The surface this nanobody covers lies mostly in the C-terminal part of a bacterial proteasome alpha subunit, where two helices sit beside a few strands and their connecting loops. CDR3 lies along one strand and reaches the last helix, which CDR1, CDR2 and the framework also touch.

The target sequence is: MLEEPYRWVEAINNRREYVEDQLASGSPVVGTTYADGVLLLTATPGPRKLFEVYDEIAFAAVGHPADIEKLRKAVIDIAHLEGFNLSANDVTLQRLVSFGIGPLMKAAFDELFRSPFVARVLMAELDPDGGGDAFFTIDADGSFAQSGGVAAISGNTESAQAMTAQLQETSPELPLDQALGAALEVWGLGRLTLDARDGDREVPSAEAVRDFLKGGLQGLTVEAAVLDRDRAAKSKFRLLTAEQLAEPLASYFEV

The starting nanobody is: QVQLVESGGGLVQTGDSLRLSCAASGRTDSILIMGWFRQAPGKERELVAAIRWDSGSTYYADFAKGRFTISRDNAKNMLYLRMSSLKPEDTAVYYCAALARVESGGRIGVMMYWGQGTQVTVSS

Backbone model:
Amino acid sequence: MLEEPYRWVEAINNRREYVEDQLASGSPVVGTTYADGVLLLTATPGPRKLFEVYDEIAFAAVGHPADIEKLRKAVIDIAHLEGFNLSANDVTLQRLVSFGIGPLMKAAFDELFRSPFVARVLMAELDPDGGGDAFFTIDADGSFAQSGGVAAISGNTESAQAMTAQLQETSPELPLDQALGAALEVWGLGRLTLDARDGDREVPSAEAVRDFLKGGLQGLTVEAAVLDRDRAAKSKFRLLTAEQLAEPLASYFEV
Amino acid sequence: QVQLVESGGGLVQTGDSLRLSCAASGRTDSILIMGWFRQAPGKERELVAAIRWDSGSTYYADFAKGRFTISRDNAKNMLYLRMSSLKPEDTAVYYCAALARVESGGRIGVMMYWGQGTQVTVSS
């Protein structure tokens, strides 16, 4: 049993290293703002990764599918309980992260005789008035960071940082079709950076990323969702149609 | 899921014609776009021609215009590339590719599929 601070710190560091190793090949998720709201994009061989949590709040993750499903259901349950007990307007991303999923993931991580959640989470909230769209990223140890406008998660920190840097150079006012193209290239950058060998830290060129995407999407389903400010329903979450997703990929057939 | 199988490649002489075929199978009702790509030794893969599956709208790379014709038979789920006036520069592995919708189990998305390729060799 851990009785001393040094032994506890070492055990926690070993758990962090274990989770990092398990996540190392996870497919990236892109989060960005576009002219009409929030866009989320990923490509995966596995099950669906982009979900509604609440009216203006979305969820995505990288990691073990069973852990992701547990976290997704927990966040949805917390959101509905808060909406029932308080009001729908009191259900905010900051509250869900600070009082919900963050503490949940931290508690599992700190209990050294339990498995941690092997996952990184990206959540987004639409500001119905514009200008205040927000993202949170949550690591397996329950630590979280807020950002406005853009966010990324990936199998490792270096990949997510490269993705975020490129997203920060993208206009938040792009129409959806252009935002999709940009998001797909960021996904490709993130995936290509994950495959880079140790010590190779050059940021791939845009052309290298586009060439990678031609073959690198084989066996993967590209999916995207928006939190659409112009949607007439209370739920702003909408999965993009296959036809909408096909347009940025059509450039590989029409150039 | 969609499977693509190319055929019709081979060794020909300058000035000859060839027709490449690509048989699509599986969820072929999901196909949105198909096309032909080629890759010569030491070169990057490049688009040759493409066709939108429902509308029939076509695209041709500059080197293919006037010499190559893409066509489809939706009833047989076949894509064709008729190549005429072949040159040694056309020597490459030719690949069939498809972009298809995924609509299953609450998923909505797209997936890109590739065939294994067929070799075309044009001798002088």

Residues are numbered sequentially along each chain, not by an antibody scheme. All structures and effects described here are computed predictions, plausible but untested by experiment. Each mutant is made from the working design, the best so far, and compared with it.

## Mutant 1: I33R, R107V, V110A

With I33R, R107V and V110A, the nanobody is predicted to bind far worse, and no reliable pose emerges. Originally, Ile33 rests on the target's Ala250 and Phe253, and Val110 sits among its Val222, Ala242, Leu245 and Ala246. Arg107 hydrogen-bonds to target Thr44, Gly46 and Thr221 and forms a salt bridge with Glu223. A charge on a nonpolar patch, lost polar bonds or reduced packing could each be responsible.

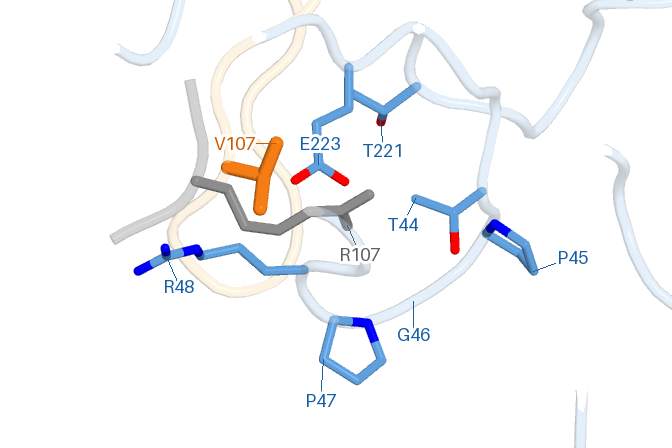
R107V near target Thr44, Gly46, Thr221 and Glu223, with the old side chain gray, the new one orange and target residues blue. Each close-up shows one of several predicted models, with close polar atoms joined by dashes; only those that persist from model to model count as bonds in the text.

## Mutant 2: L32F

L32F, in CDR1, makes predicted binding far weaker. Leu32 only grazes Ala242, Glu243 and Ala246 on the target's last helix, and the mutant cannot be placed with confidence. The rigid ring may need more room than this edge offers.

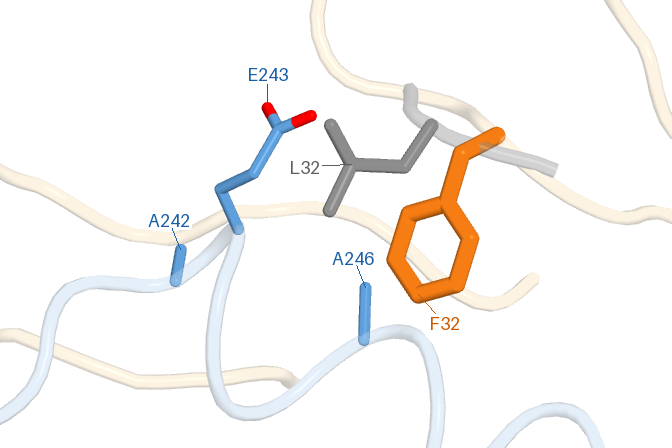
L32F beside target Ala242, Glu243 and Ala246.

## Mutant 3: A98G

The predicted effect of A98G, at the base of CDR3, is positive, and this becomes the working design. Alanine and glycine both just brush target Phe253, while the binder's Leu99 loses its packing on target Ala246. These contacts do not explain the gain.

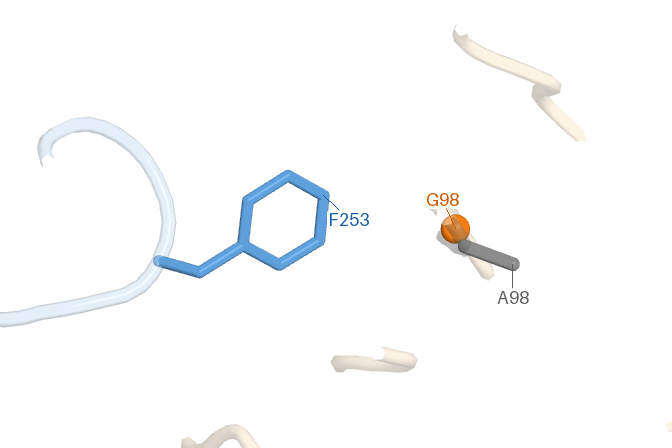
A98G beside target Phe253.

## Mutant 4: L32F

Repeated with Gly98 in place, L32F is again predicted to bind far worse. Leucine's light contact with the target helix gives way to an uncertain pose, so the glycine apparently does nothing to accommodate the ring.

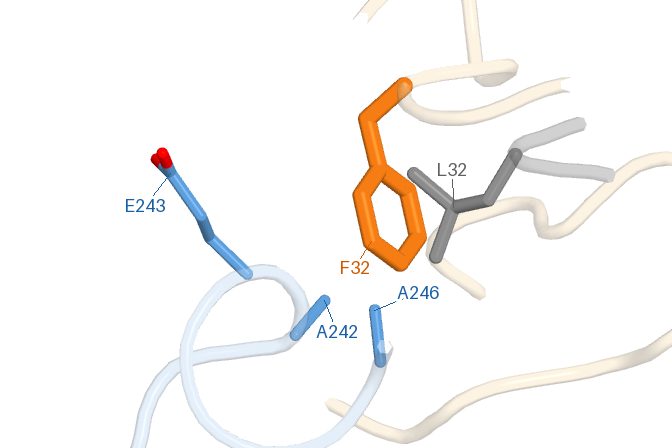
L32F with target Ala242, Glu243 and Ala246.

## Mutant 5: M111Q

With M111Q in CDR3, the modelled interaction gets stronger, and the mutation is kept. Methionine lies against target Gly219, Leu220 and Thr221. Glutamine retains the latter two contacts and adds a hydrogen bond to Thr221. The benefit probably comes from offering a polar partner to threonine on a side chain of similar length.

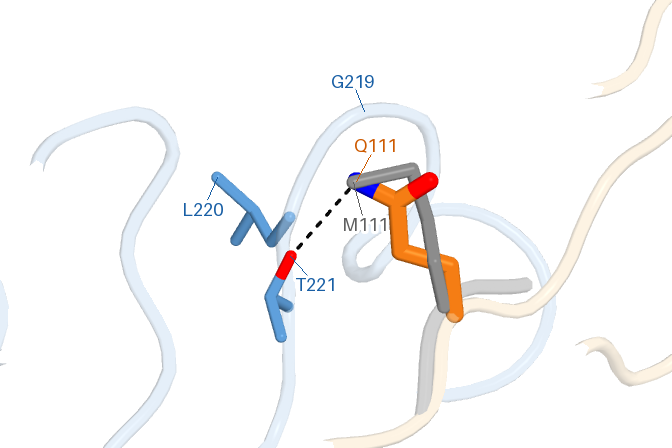
M111Q against target Gly219, Leu220 and Thr221.

## Mutant 6: G35S, G98A, R107P

Combining G35S, the reversion G98A and R107P has a strongly negative predicted effect, leaving no dependable pose. Both glycines only skim target Phe253, whereas Arg107 bonds to the target backbone at Thr44 and Gly46. Proline cannot donate those bonds and restricts the loop, making it a likely, though not isolated, cause.

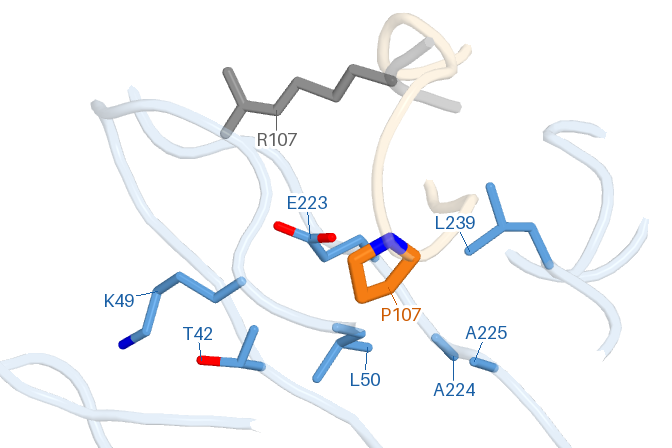
R107P laid onto the earlier pose, near target Thr42, Glu223 and Leu239.

## Mutant 7: R107H, M112D

Predicted binding is far weaker with R107H and M112D. His107 reaches target Arg48 and Glu223 but gives up arginine's bonds to Thr44 and Gly46. Asp112 exchanges methionine's packing on target Lys214 and Leu249 for contact with Leu217, including a bond to its backbone. The binder's Arg52, Gln111 and Trp114 also lose hydrogen bonds, suggesting a disturbance that spreads across the interface.

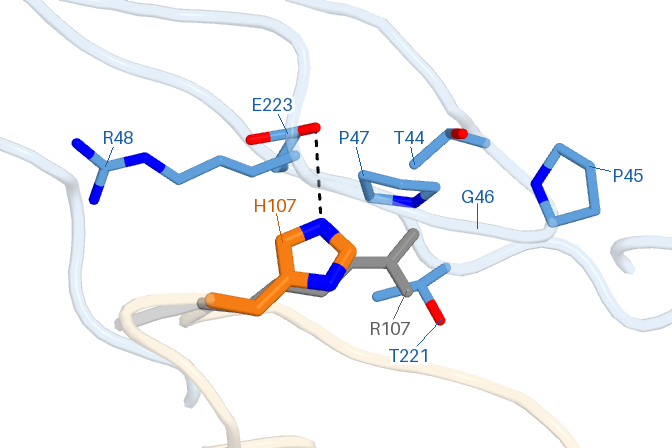
R107H among target Thr44, Gly46, Arg48 and Glu223.

## Mutant 8: R52Y

R52Y, in CDR2, leaves predicted binding about the same and is not adopted. Arginine forms a salt bridge with target Glu247 and bonds to the backbone of Val255. Tyrosine instead leans on Glu254 and hydrogen-bonds to it, which looks like an even trade.

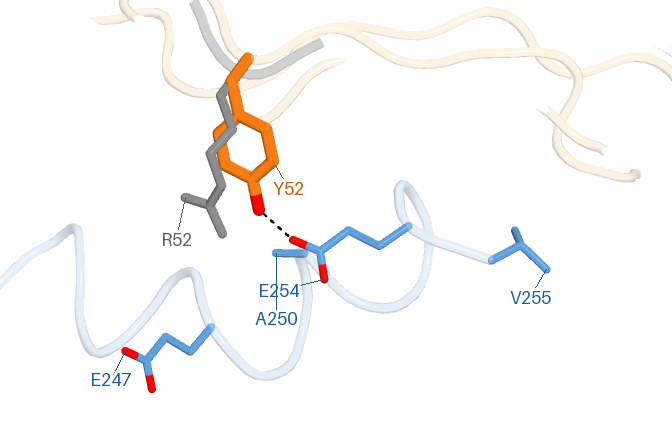
R52Y near target Glu247, Glu254 and Val255.

## Mutant 9: L32F

On the working design carrying Gly98 and Gln111, L32F is predicted to bind worse. This time the ring settles on target Ala246, and the binder's Leu99 and Val110 gain packing. However, Arg52 loses its salt bridge to target Glu247 and Met112 leaves target Leu249, so fitting the ring seems to carry a cost elsewhere.

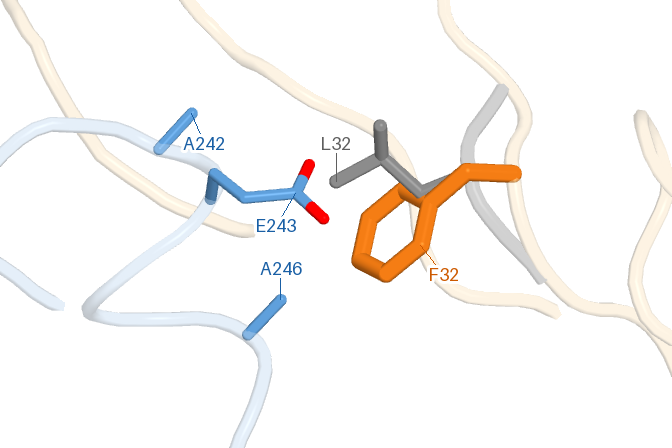
L32F alongside target Ala242, Glu243 and Ala246.

## Mutant 10: R101F, G109M, V110Y

The modelled interaction gets far weaker with R101F, G109M and V110Y. The nanobody adopts a different pose, with the new side chains around target Ile78, Phe99 and Pro103. Gone are the salt bridge from Arg101 to target Glu243 and the backbone pairing of Val110 with target Val222. The enlarged CDR3 may no longer fit its original site.

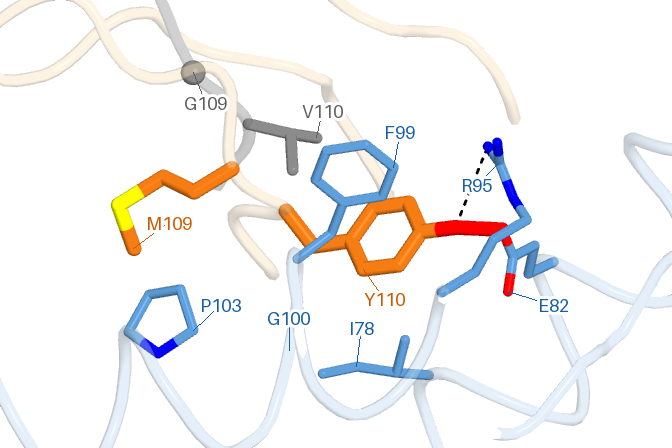
V110Y and G109M near target Ile78, Glu82, Phe99 and Pro103, with the old binder laid onto the new pose.

## Mutant 11: G109L

G109L alone has a large negative predicted effect, and the model finds no convincing pose. Gly109 lightly touches target Thr221, Val222, Ala242 and Leu245, between strand and helix. Its value may lie in having no side chain, letting CDR3 approach closely enough to pair with the strand.

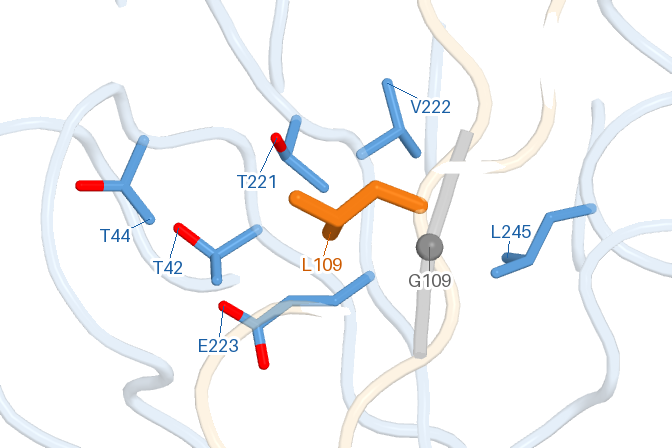
G109L laid onto the earlier pose, among target Thr221, Val222 and Leu245.

## Mutant 12: I51F, V102A, Y113F

The mutant with I51F, V102A and Y113F is predicted to bind better, and all three are carried forward. Position 51 loses its faint contact with target Val255, Ala102 retreats from target Thr221, and position 113 still only brushes target Gln218. Arg107 also loses its bond to target Thr44. Nothing here accounts for the improvement, and no single mutation can take the credit.

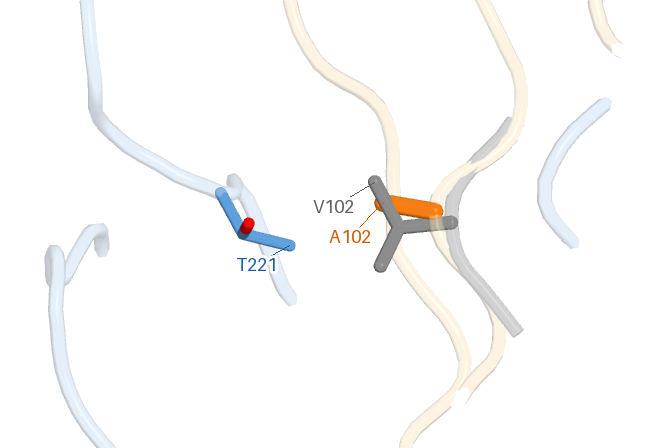
V102A beside target Thr221.

## Mutant 13: A97M, I108V

Predicted binding is stronger with A97M and I108V, which both join the working design. Val108 stays on target Leu239 and Thr241 but lets go of Ala242. Ala97 sat against target Phe253, whereas Met97 merely grazes Val255. CDR1 contacts shift toward target Ala242 and Ala246, and the binder's Ile33 and Phe37 leave Phe253. This repacking along the helix may help, but the two mutations cannot be separated.

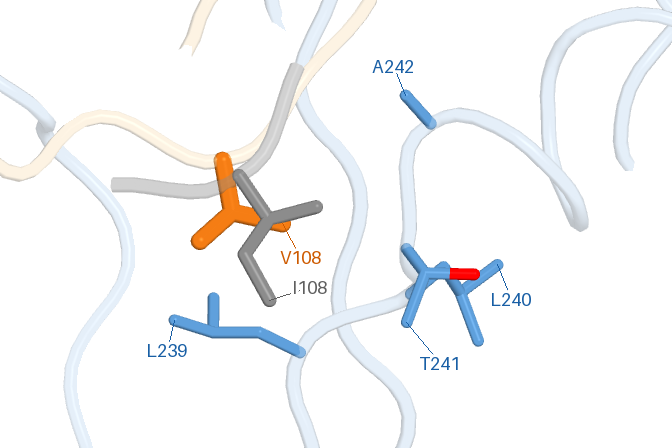
I108V against target Leu239, Thr241 and Ala242.

## Mutant 14: G109Y

With G109Y, the nanobody is predicted to bind far worse. Glycine's close approach to target Val222 and Leu245 is replaced by an unsettled pose. As with leucine, the simplest inference is a lack of room.

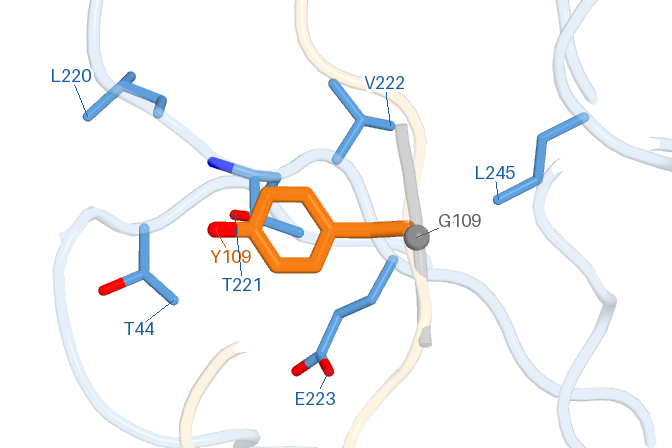
G109Y laid onto the earlier pose, near target Thr221, Val222 and Leu245.

## Mutant 15: G109R, V110I

G109R and V110I together make the modelled interaction far weaker, with no trustworthy pose. Val110 pairs with the backbone of target Val222 and nestles among Ala242, Leu245, Ala246 and Leu249. Isoleucine is a modest change, so the earlier results at 109 point to arginine, although both could contribute.

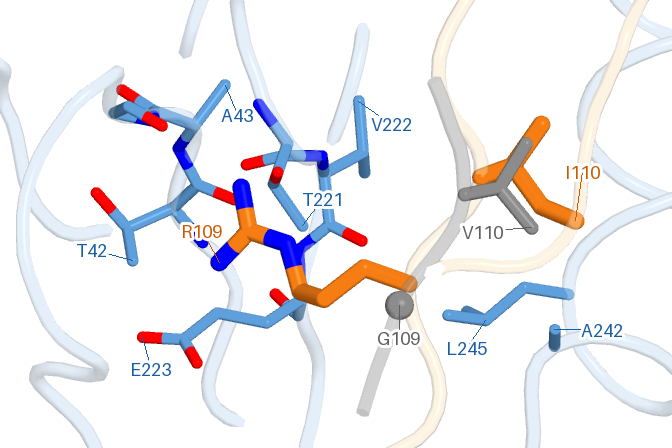
V110I and G109R laid onto the earlier pose, near target Thr221, Val222, Ala242 and Leu245.

## Mutant 16: A50N

A50N, in CDR2, has a positive predicted effect and is kept. Alanine scarcely reaches target Val255, while asparagine hydrogen-bonds to Glu254, an acidic residue well suited to an amide donor. The binder's Ile33, Phe37 and Leu47 regain packing on target Ala250, Phe253 and Glu254 respectively, as contacts with Val255 fall away. The new bond may seat the nanobody on the helix rather than on the chain's tip.

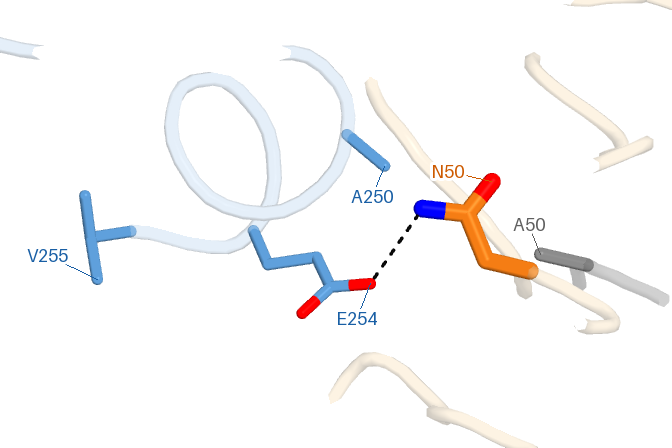
A50N near target Ala250, Glu254 and Val255.

## Mutant 17: R52G, R101V, G109D

Predicted binding is far weaker with R52G, R101V and G109D, and the complex cannot be modelled with confidence. The mutations remove salt bridges from Arg52 to target Glu247 and Glu254, and from Arg101 to target Glu243. They also put a carboxylate in the apparently tight space at 109. Any of these could matter.

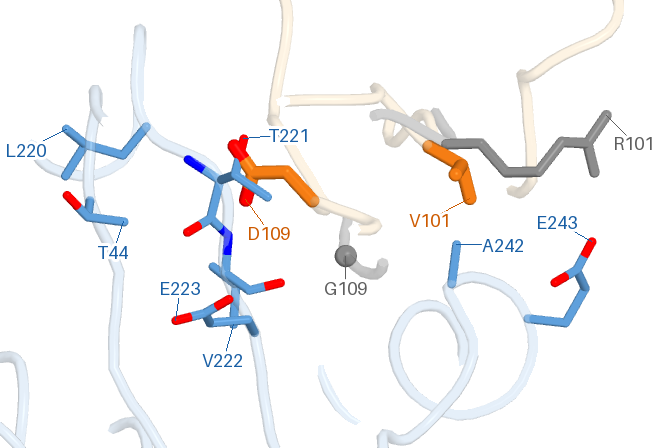
G109D and R101V laid onto the earlier pose, near target Thr221, Val222, Glu223 and Glu243.

## The resulting design

The best design overall is mutant 16, carrying A50N, I51F, A97M, A98G, V102A, I108V, M111Q and Y113F. It is predicted to bind far better than the starting nanobody, with a confidently modelled interface.

Its sequence is: QVQLVESGGGLVQTGDSLRLSCAASGRTDSILIMGWFRQAPGKERELVANFRWDSGSTYYADFAKGRFTISRDNAKNMLYLRMSSLKPEDTAVYYCMGLARAESGGRVGVQMFWGQGTQVTVSS

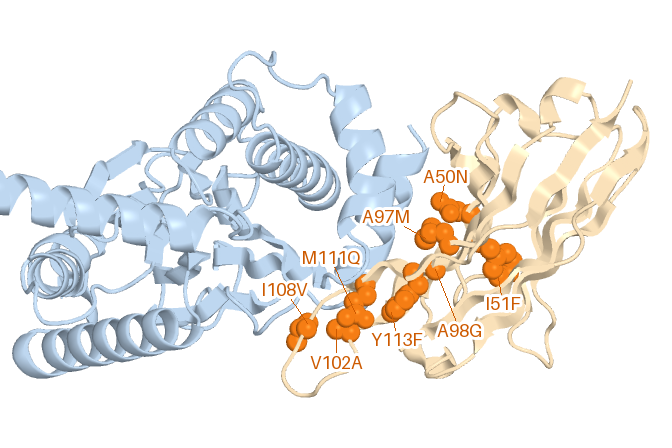
The whole final complex, with the target pale blue, the binder pale orange and side chains that differ from the start as orange spheres.

## What this target wants

The predictions favor a CDR3 lying close along the target strand, with Gly109 beside a Val110 that pairs with the backbone of target Val222. Polar side chains flank them: Arg107 and Gln111 both hydrogen-bond to target Thr221. A compact hydrophobic residue at 108 covers target Leu239 and Thr241.

On the last helix, the models favor nonpolar packing from the binder's Leu32, Ile33, Phe37, Leu99 and Met112, while Trp114 holds target Lys214 on the other helix. The target's Glu243, Glu247 and Glu254 suit positive charges or hydrogen-bond donors, supplied by Arg101, Arg52 and Asn50, with tyrosine about as good at 52 where it is tried.

The clearest things to avoid are bulk at 109 and phenylalanine at 32, each of which weakens predicted binding on its own despite the light contacts there. Replacing Arg107 or Val110 also looks risky, though that evidence comes only from combined mutations.